Target, an OmpA-like domain-containing protein from Pseudomonadales: MKKIIFLLSLAVLAGCSGAPRESVGASDKKPLTPKQEVEALAGETKAWLDRYEPKLKAAIEGSGFTLERRRNVLAVHMPVKGGFNPDRPQMLMPAKLGPLTKLAKIAEQDADAAVLVLGHADSSGAAEQNLKLSEQRAMAVASIFRLSGLQRDRMLLKGMGSNMPRAANDSAAGRELNRRVEIILTPKNTLVALMNFYNQPAQPTLVADQTSKPKAN

Starting design, an 89-residue minibinder: DLAKKVEKLMKKFEGEDFEEGFEEGSEEFEKLFDEADEDGSEDINKEEFKILKRDFKRFLKLAKDDDFGDEEGKIIFMNLIFELLYFLK

Backbone model:
């Protein structure tokens, strides 16, 4: 007991960046991969996710959005179909303004919340054009959050092009599932790890359970 | 009539860079927006129109502070114009 108190005091004196699970050892050793960083935070975020999951479900009810709970994030999937103007494919449909504003309000009200917005395309068309369009769609969605008051330092965005499909690209239904904007609500302390994960180049080994990757097209 | 004016503004601004067209375009849009607000159509979803009005005001503040890059600012402004056009149809 006295030894435990002494060790905790030394950790406090070391300046308050205090991950008690020998984060010093993790920081001083070989760095974790981005995926490992995200997984290491999962246990600490569970209560946060439990609190927000029902709020996000309520916010998107009837919108055509779906909610996916991952181990350490809540991901809202916004389909491109019905979400963006077919004649101006980077332009957000006004019918989605209400649900997006509700999501933005939830994120804004919690100073510890952060948002990552990811644009996704299917594998059809030119890769450079898919990256650009997916980024423009992410910008359009992210703008609702910014215009609703979410601070710039609590939000990141990225166009993924076709680099992270959720379904096979060899069917129309799969391509429709891949055309989406993903809105990830997460604690602020996981945002950098998530962004590092999504900044990775496409990995061949990631296709084992996702045989629907672009090579299937 | 007002939808036609908003549609004309949208087409005009599509061909311009954000920084080159924004000051004149935003002044024109603000006038059209005020005209739509004064119309008070019973057929417009009032809650969605209030969101659009708030977002336009916020956009103007952020744009004055140079908070947007050229591409980002154009995407946001074009979306605001399109949203107003949608309410007028």
């Amino acid at each position: 007991m006295k030894k435990i108190i002494f060790l905790l005091s030394l950790a406090v004196l070391a300046g308050c960046s205090g991950a008690p699970r020998e984060s010093v050892g993790a920081s001083d050793k070989k760095p974790l991969t981005p995926k490992q960083e995200v997984e290491a935070l999962a246990g600490e975020t569970k209560a946060w996710l439990d609190r927000y999951e029902p709020k996000l479900k309520a916010a998107i009810e009837g919108s055509g959005f779906t909610l996916e709970r991952r181990r350490n994030v809540l991901a809202v999937h916004m389909p491109v179909k019905g979400g963006f103007n077919p004649d101006r494919p980077q332009m957000l449909m006004p019918a989605k303004l209400g649900p997006l504003t509700k999501l933005a309000k939830i994120a804004e009200q919690d100073a510890d919340a952060a948002v990552l917005v990811l644009g996704h395309a299917d594998s059809s068309g030119a890769a450079e054009q898919n990256l650009k369009l997916s980024e423009q769609r992410a910008m359009a969605v992210a703008s609702i959050f910014r215009l609703s008051g979410l601070q710039r330092d609590r939000m990141l965005l990225k166009g993924m092009g076709s680099n992270m499909p959720r379904a096979a690209n060899d069917s129309a239904a799969g391509r429709e599932l891949n055309r989406r904007v993903e809105i990830i609500l997460t604690p602020k302390n996981t945002l950098v790890a998530l962004m590092n994960f999504y900044n990775q180049p496409a990995q061949p080994t990631l296709v084992a359970d996702q045989t629907s990757k672009p090579k299937a097209n | 009539d007002l939808a036609k004016k908003v549609e004309k503004l949208m087409k005009k601004f599509e061909g311009e860079d954000f920084e080159e067209g924004f000051e004149e375009g935003s002044e024109e849009f603000e006038k059209l927006f005020d005209e739509a607000d004064e119309d008070g159509s019973e057929d417009i979803n009032k809650e969605e129109f209030k969101i659009l009005k708030r977002d336009f005001k916020r956009f103007l503040k952020l744009a004055k502070d140079d908070d947007f890059g050229d591409e980002e600012g154009k995407i946001i402004f074009m979306n605001l114009i399109f949203e107003l056009l949608y309410f007028l149809k």

The site combined a target loop carrying R88, M91 and M93, the start of a helix at P94, and a helical face running from Q136 to L147, followed by R152. The binder met it mainly through helices 3 and 4 and the loop between them. All structures and binding effects described here were computed, not measured.

## Step 1: D55A, F68E, I76S

Binder D55 lay against target L147 and I76 against S143, while F68 grazed R146. Replacing all three was predicted to be severely damaging. The variant could not be placed reliably on the target. Lost nonpolar surface at positions 68 and 76 was a possible cause.

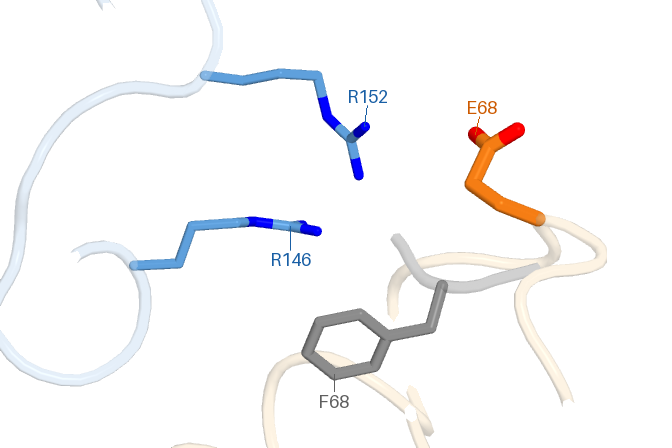
F68E overlaid on the earlier pose, with the old side chain gray, the new one orange, and target R146 and R152 blue. These views use one predicted model apiece and draw its polar contacts as dashes; the text goes by what most predictions agree on, which may be fewer bonds.

## Step 2: R58M, E71D

Binder R58 rested on target L147, and E71 formed a salt bridge with K132 and a hydrogen bond with Q136. The mutations were predicted to be tolerated, but brought no gain and were not kept. M58 still touched L147, whereas the shorter D71 lost both partners, suggesting that those polar contacts were dispensable.

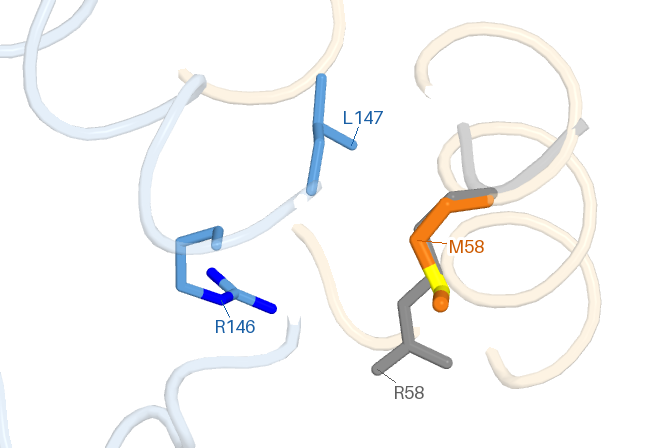
R58M beside target R146 and L147.

## Step 3: I51F, E72K, N79F

Binder N79 touched target M91 and hydrogen-bonded to the L92 backbone. E72 lightly contacted M139, R146 and R152, and I51 had no stable partner. Predicted affinity fell sharply, and no credible complex emerged. Phenylalanine cannot make the asparagine's hydrogen bond, and the two arginines may have repelled K72.

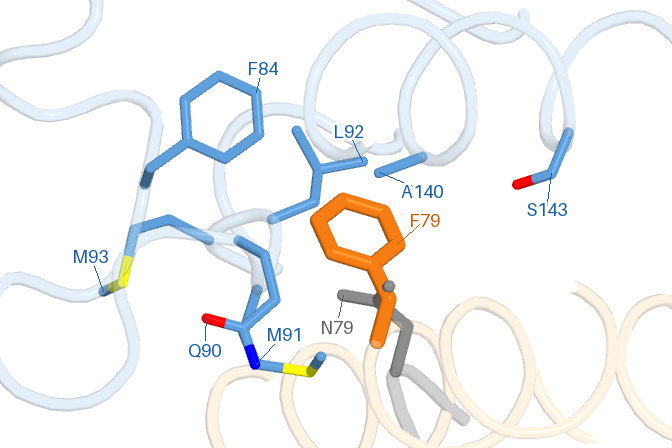
N79F overlaid on the earlier pose, near target M91, L92, A140 and S143.

## Step 4: E14V, I51T

In binder helix 1, E14 formed a salt bridge with target R88, while I51 in helix 3 made no lasting contact. This pair was computed to be highly unfavorable, leaving the binding mode unresolved. Besides removing a charge, it placed β-branched residues in two helices, which may have destabilized them.

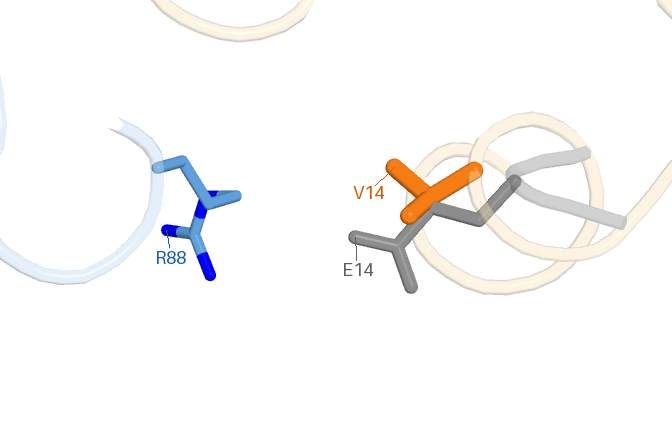
E14V with target R88.

## Step 5: R54F, L62Q, F68H

All three original binder residues made only glancing contacts: R54 with target T101, L147 and S148, L62 with R146 and L147, and F68 with R146. Predicted binding was much weaker, with no dependable placement. Such light contacts did not explain the loss, although L62 and F68 may have supported the binder's loop.

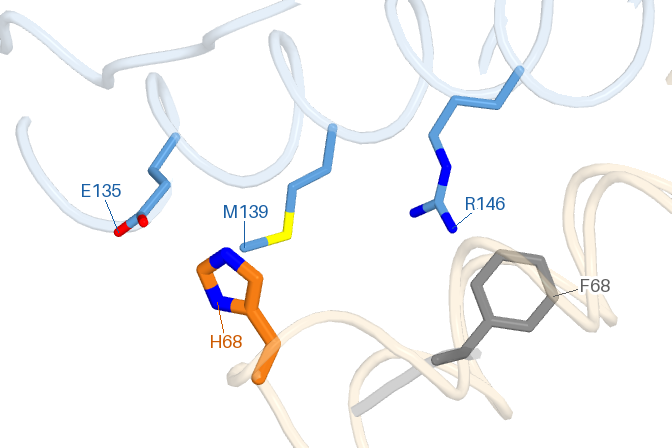
F68H overlaid on the earlier pose, with target E135, M139 and R146.

## Step 6: D67Y, F68E, Y86V

Binder D67 formed salt bridges with target R146 and R152 and a backbone hydrogen bond to R152. F68 brushed R146, and Y86 lay on P94. The modelled interface deteriorated greatly, and no defined complex remained. Removing the acid facing two arginines was a plausible cause, though not an isolated one.

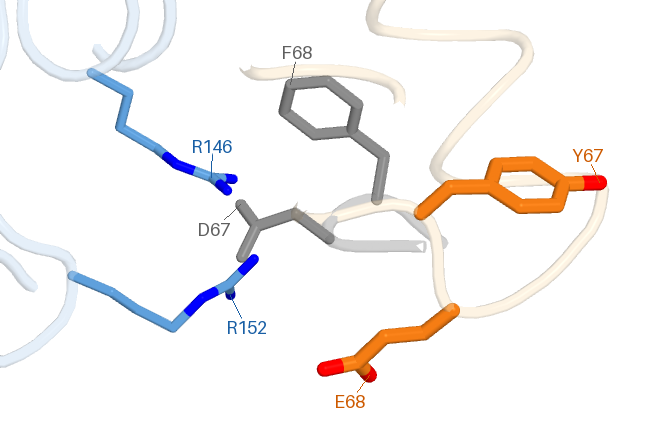
D67Y and F68E overlaid on the earlier pose, with target R146 and R152.

## Step 7: D67E, I75F

Binder D67 paired with target R146 and R152, while I75 in helix 4 sat against Q136, M139 and A140. Predicted affinity rose substantially, and this variant replaced the start as the working design.

E67 kept both salt bridges and now made backbone hydrogen bonds to both arginines. F75 retained the isoleucine's partners and also reached Q90. The binder shifted, bringing its E48 onto target P94, F59 onto L147 and F82 onto R88, while its E14, M78 and N79 lost their links to R88, M91 and L92, respectively. The longer acid and the broader ring may both have fitted better, but their effects could not be separated.

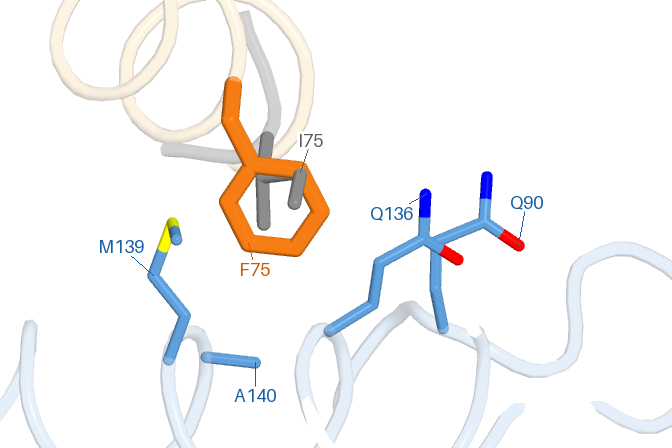
I75F among target Q90, Q136, M139 and A140.

## Step 8: E48A, E67H, F68L

In the shifted pose, binder E48 touched target P94 and A95, E67 held R146 and R152, and F68 leaned on R146. The mutations were computed to be unfavorable. All three replacements made only marginal contacts, and binder F59 left L147. New contacts from binder I51 and E83 apparently did not make up for this and the lost salt bridges.

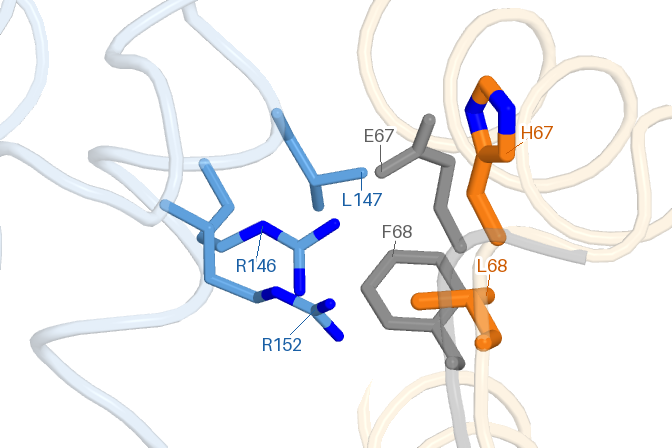
E67H and F68L with target R146, L147 and R152.

## Step 9: E16N, R58K

Binder E16, in a loop, had no regular target partner, and R58 contacted target L147. Predicted affinity was essentially unchanged, and neither mutation was carried forward. K58 still met L147, suggesting, as methionine had, that a long aliphatic stem sufficed.

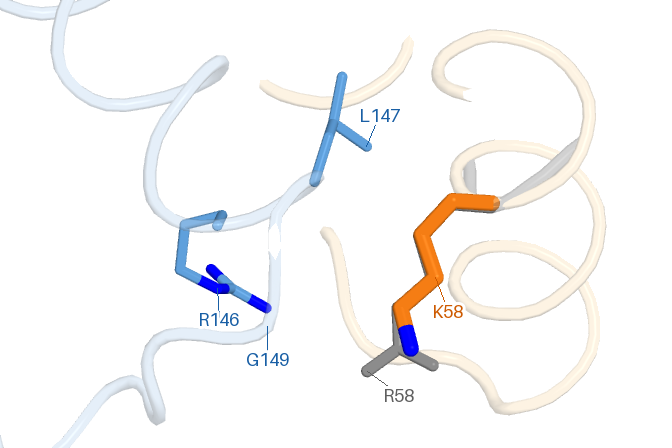
R58K near target R146, L147 and G149.

## Step 10: L62I, E67L

Binder L62 skimmed target R146 and L147, and E67 was bonded to R146 and R152. The changes were predicted to be very damaging, and no trustworthy pose was found. Leucine cannot form salt bridges, so this again suggested a need for an acid at position 67, although L62I may have contributed.

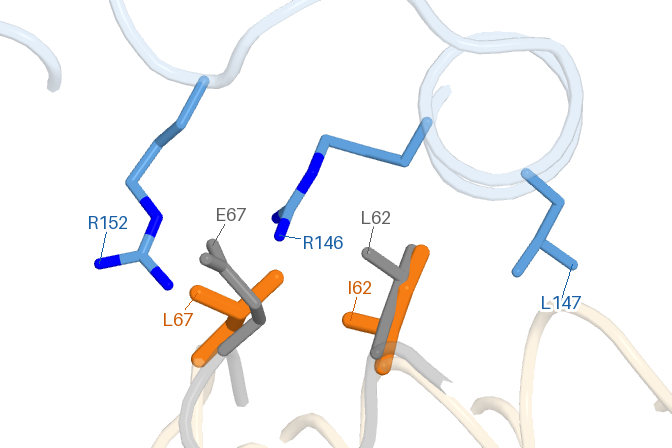
E67L and L62I overlaid on the earlier pose, with target R146, L147 and R152.

## Step 11: L52F, F68M, E71V

Binder L52 contacted target L97 and F68 contacted R146, while E71 no longer had a stable partner. With these mutations, predicted binding was far weaker. The pose was too uncertain to reveal why. Crowding at position 52, loss of the ring at 68 and a poorer helix former at 71 were all candidates.

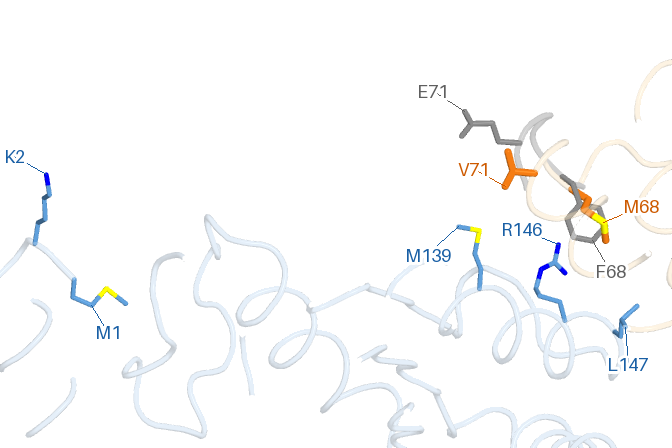
F68M and E71V with target residues including M139, R146 and L147.

## Step 12: F13V, E23D, D55L

Binder D55 lay against target L147, whereas F13 and E23 made no persistent target contact. The modelled interface improved, and all three mutations entered the working design.

L55 reached target L97 and T101 as well as L147, while V13 and D23 stayed out of contact. D55L was therefore the likeliest contributor, although it was not tested alone. Burying a carboxylate beside leucines is costly, and a nonpolar side chain probably suited this patch better.

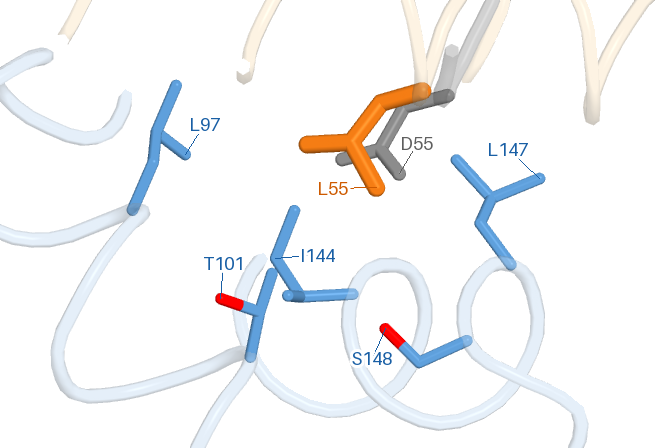
D55L among target L97, T101, I144, L147 and S148.

## Step 13: R58K, E83I, K89Q

Binder R58 touched target L147, E83 touched M91, and the terminal K89 had no consistent partner. Predicted affinity fell. K58 kept its contact and I83 lay against L92, P94 and L97, but binder L55 traded L97 for I144, and E67 lost its backbone hydrogen bond to R146. Since R58K had been tolerated in step 9, E83I may have unsettled the wider interface, with a role for K89Q not excluded.

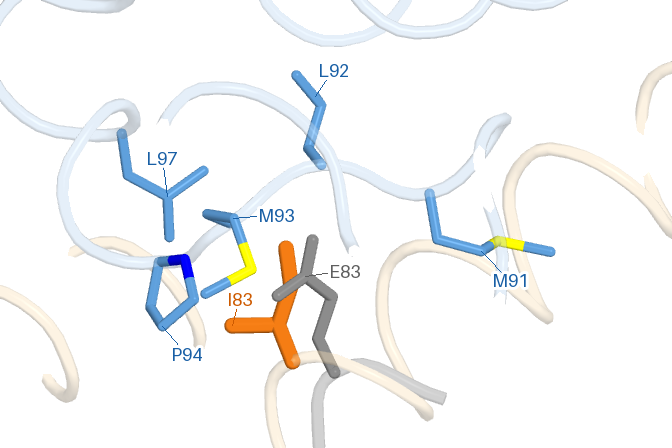
E83I beside target M91, L92, M93, P94 and L97.

## Step 14: F68M, F75W, E83Q

Binder F68 rested on target R146, F75 on Q90, Q136, M139 and A140, and E83 on M91. The combination was computed to be strongly unfavorable. M68 only grazed the arginines, E67 lost its salt bridge to R146, and W75 no longer met Q90, although Q83 gained a hydrogen bond to the L92 backbone. A loosened loop or an oversized ring at 75 could have been responsible.

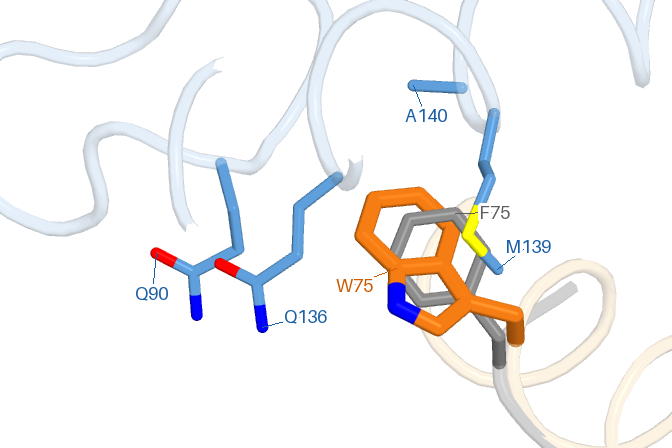
F75W with target Q90, Q136, M139 and A140.

## Step 15: R58K, M78E

Binder R58 lay on target L147, while M78 in helix 4 no longer engaged the target. Predicted binding was weaker. The contacts were unchanged and offered no explanation, but the earlier tolerance of R58K pointed toward M78E.

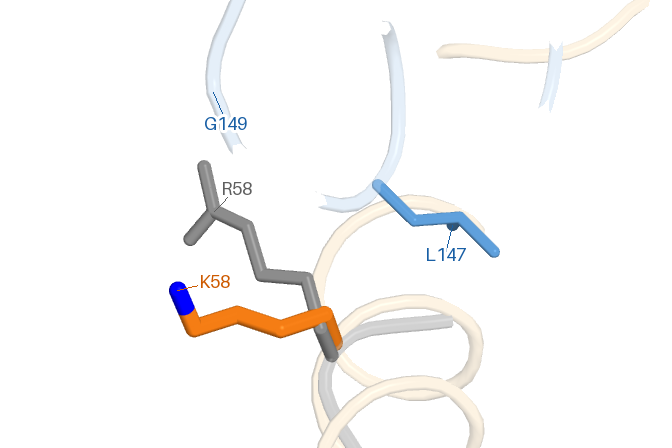
R58K beside target L147 and G149.

## Step 16: L60V, M78E

Neither L60 nor M78 of the binder was in sustained contact with the target. The pair was predicted to be damaging. The new residues also made no stable contact, but binder F82 lost target M91. A second decline with M78E suggested an indirect effect, perhaps on the packing of helix 4.

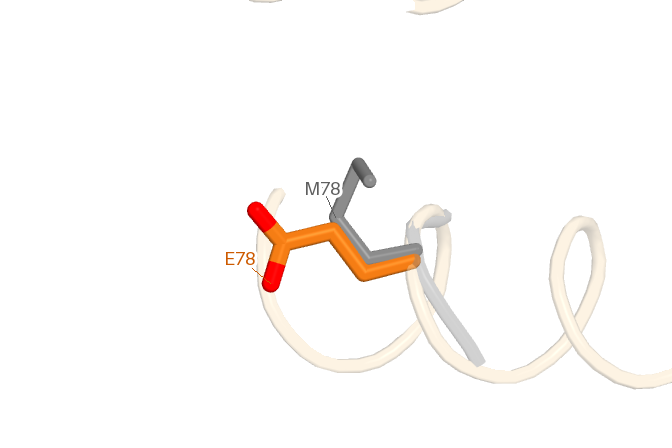
M78E, with no target residue close enough to be drawn.

## Step 17: F75L, F82W, E83D

Binder F75 covered target Q90, Q136, M139 and A140, F82 touched R88 and M91, and E83 touched M91. Predicted binding was about the same, so the working design was retained. L75 kept all four partners, W82 kept R88, and D83 moved to P94. An aromatic ring at 75 thus appeared unnecessary, at least in this combination.

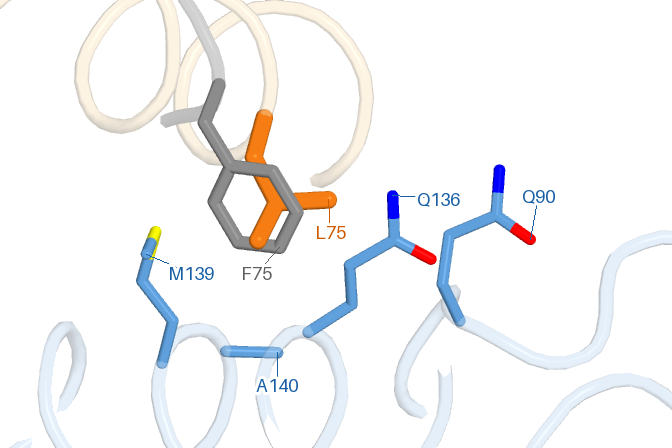
F75L among target Q90, Q136, M139 and A140.

## Final design

The best design came from step 12 and carried F13V, E23D, D55L, D67E and I75F. Its interface was modelled with confidence, and its predicted binding was much stronger than that of the start.

Final sequence: DLAKKVEKLMKKVEGEDFEEGFDEGSEEFEKLFDEADEDGSEDINKEEFKILKRLFKRFLKLAKDDEFGDEEGKFIFMNLIFELLYFLK

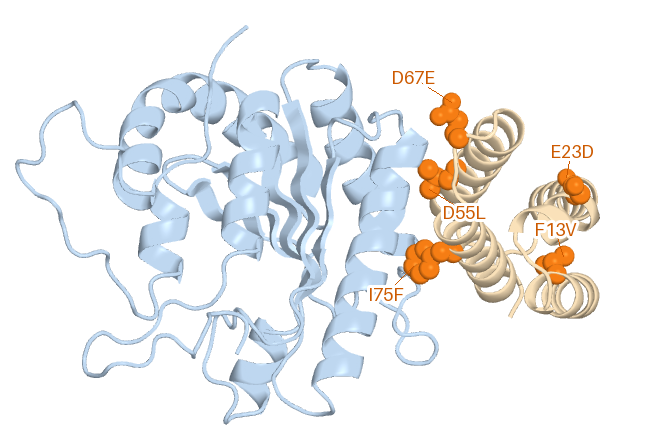
The final complex, with the target pale blue, the binder pale orange and side chains that differ from the start as orange spheres.

## What the target wants from a binder

The predictions favored an acid at binder position 67, facing target R146 and R152, with F68 against R146 and E72 paired with R152. They also favored nonpolar cover for target L97, T101 and L147, supplied by binder L55 with I51, L52 and F59. Position 58 accepted arginine, lysine or methionine. On helix 4, phenylalanine or leucine at 75 suited the surface around target M139 and A140, while binder F82, Y86 and F87 covered the stretch from R88 to P94.

The predictions disfavored variants that removed the acid at 67 or 83, replaced F68, or introduced tryptophan at 75 or glutamate at 78. Because every step combined mutations, these preferences for individual positions remain inferences.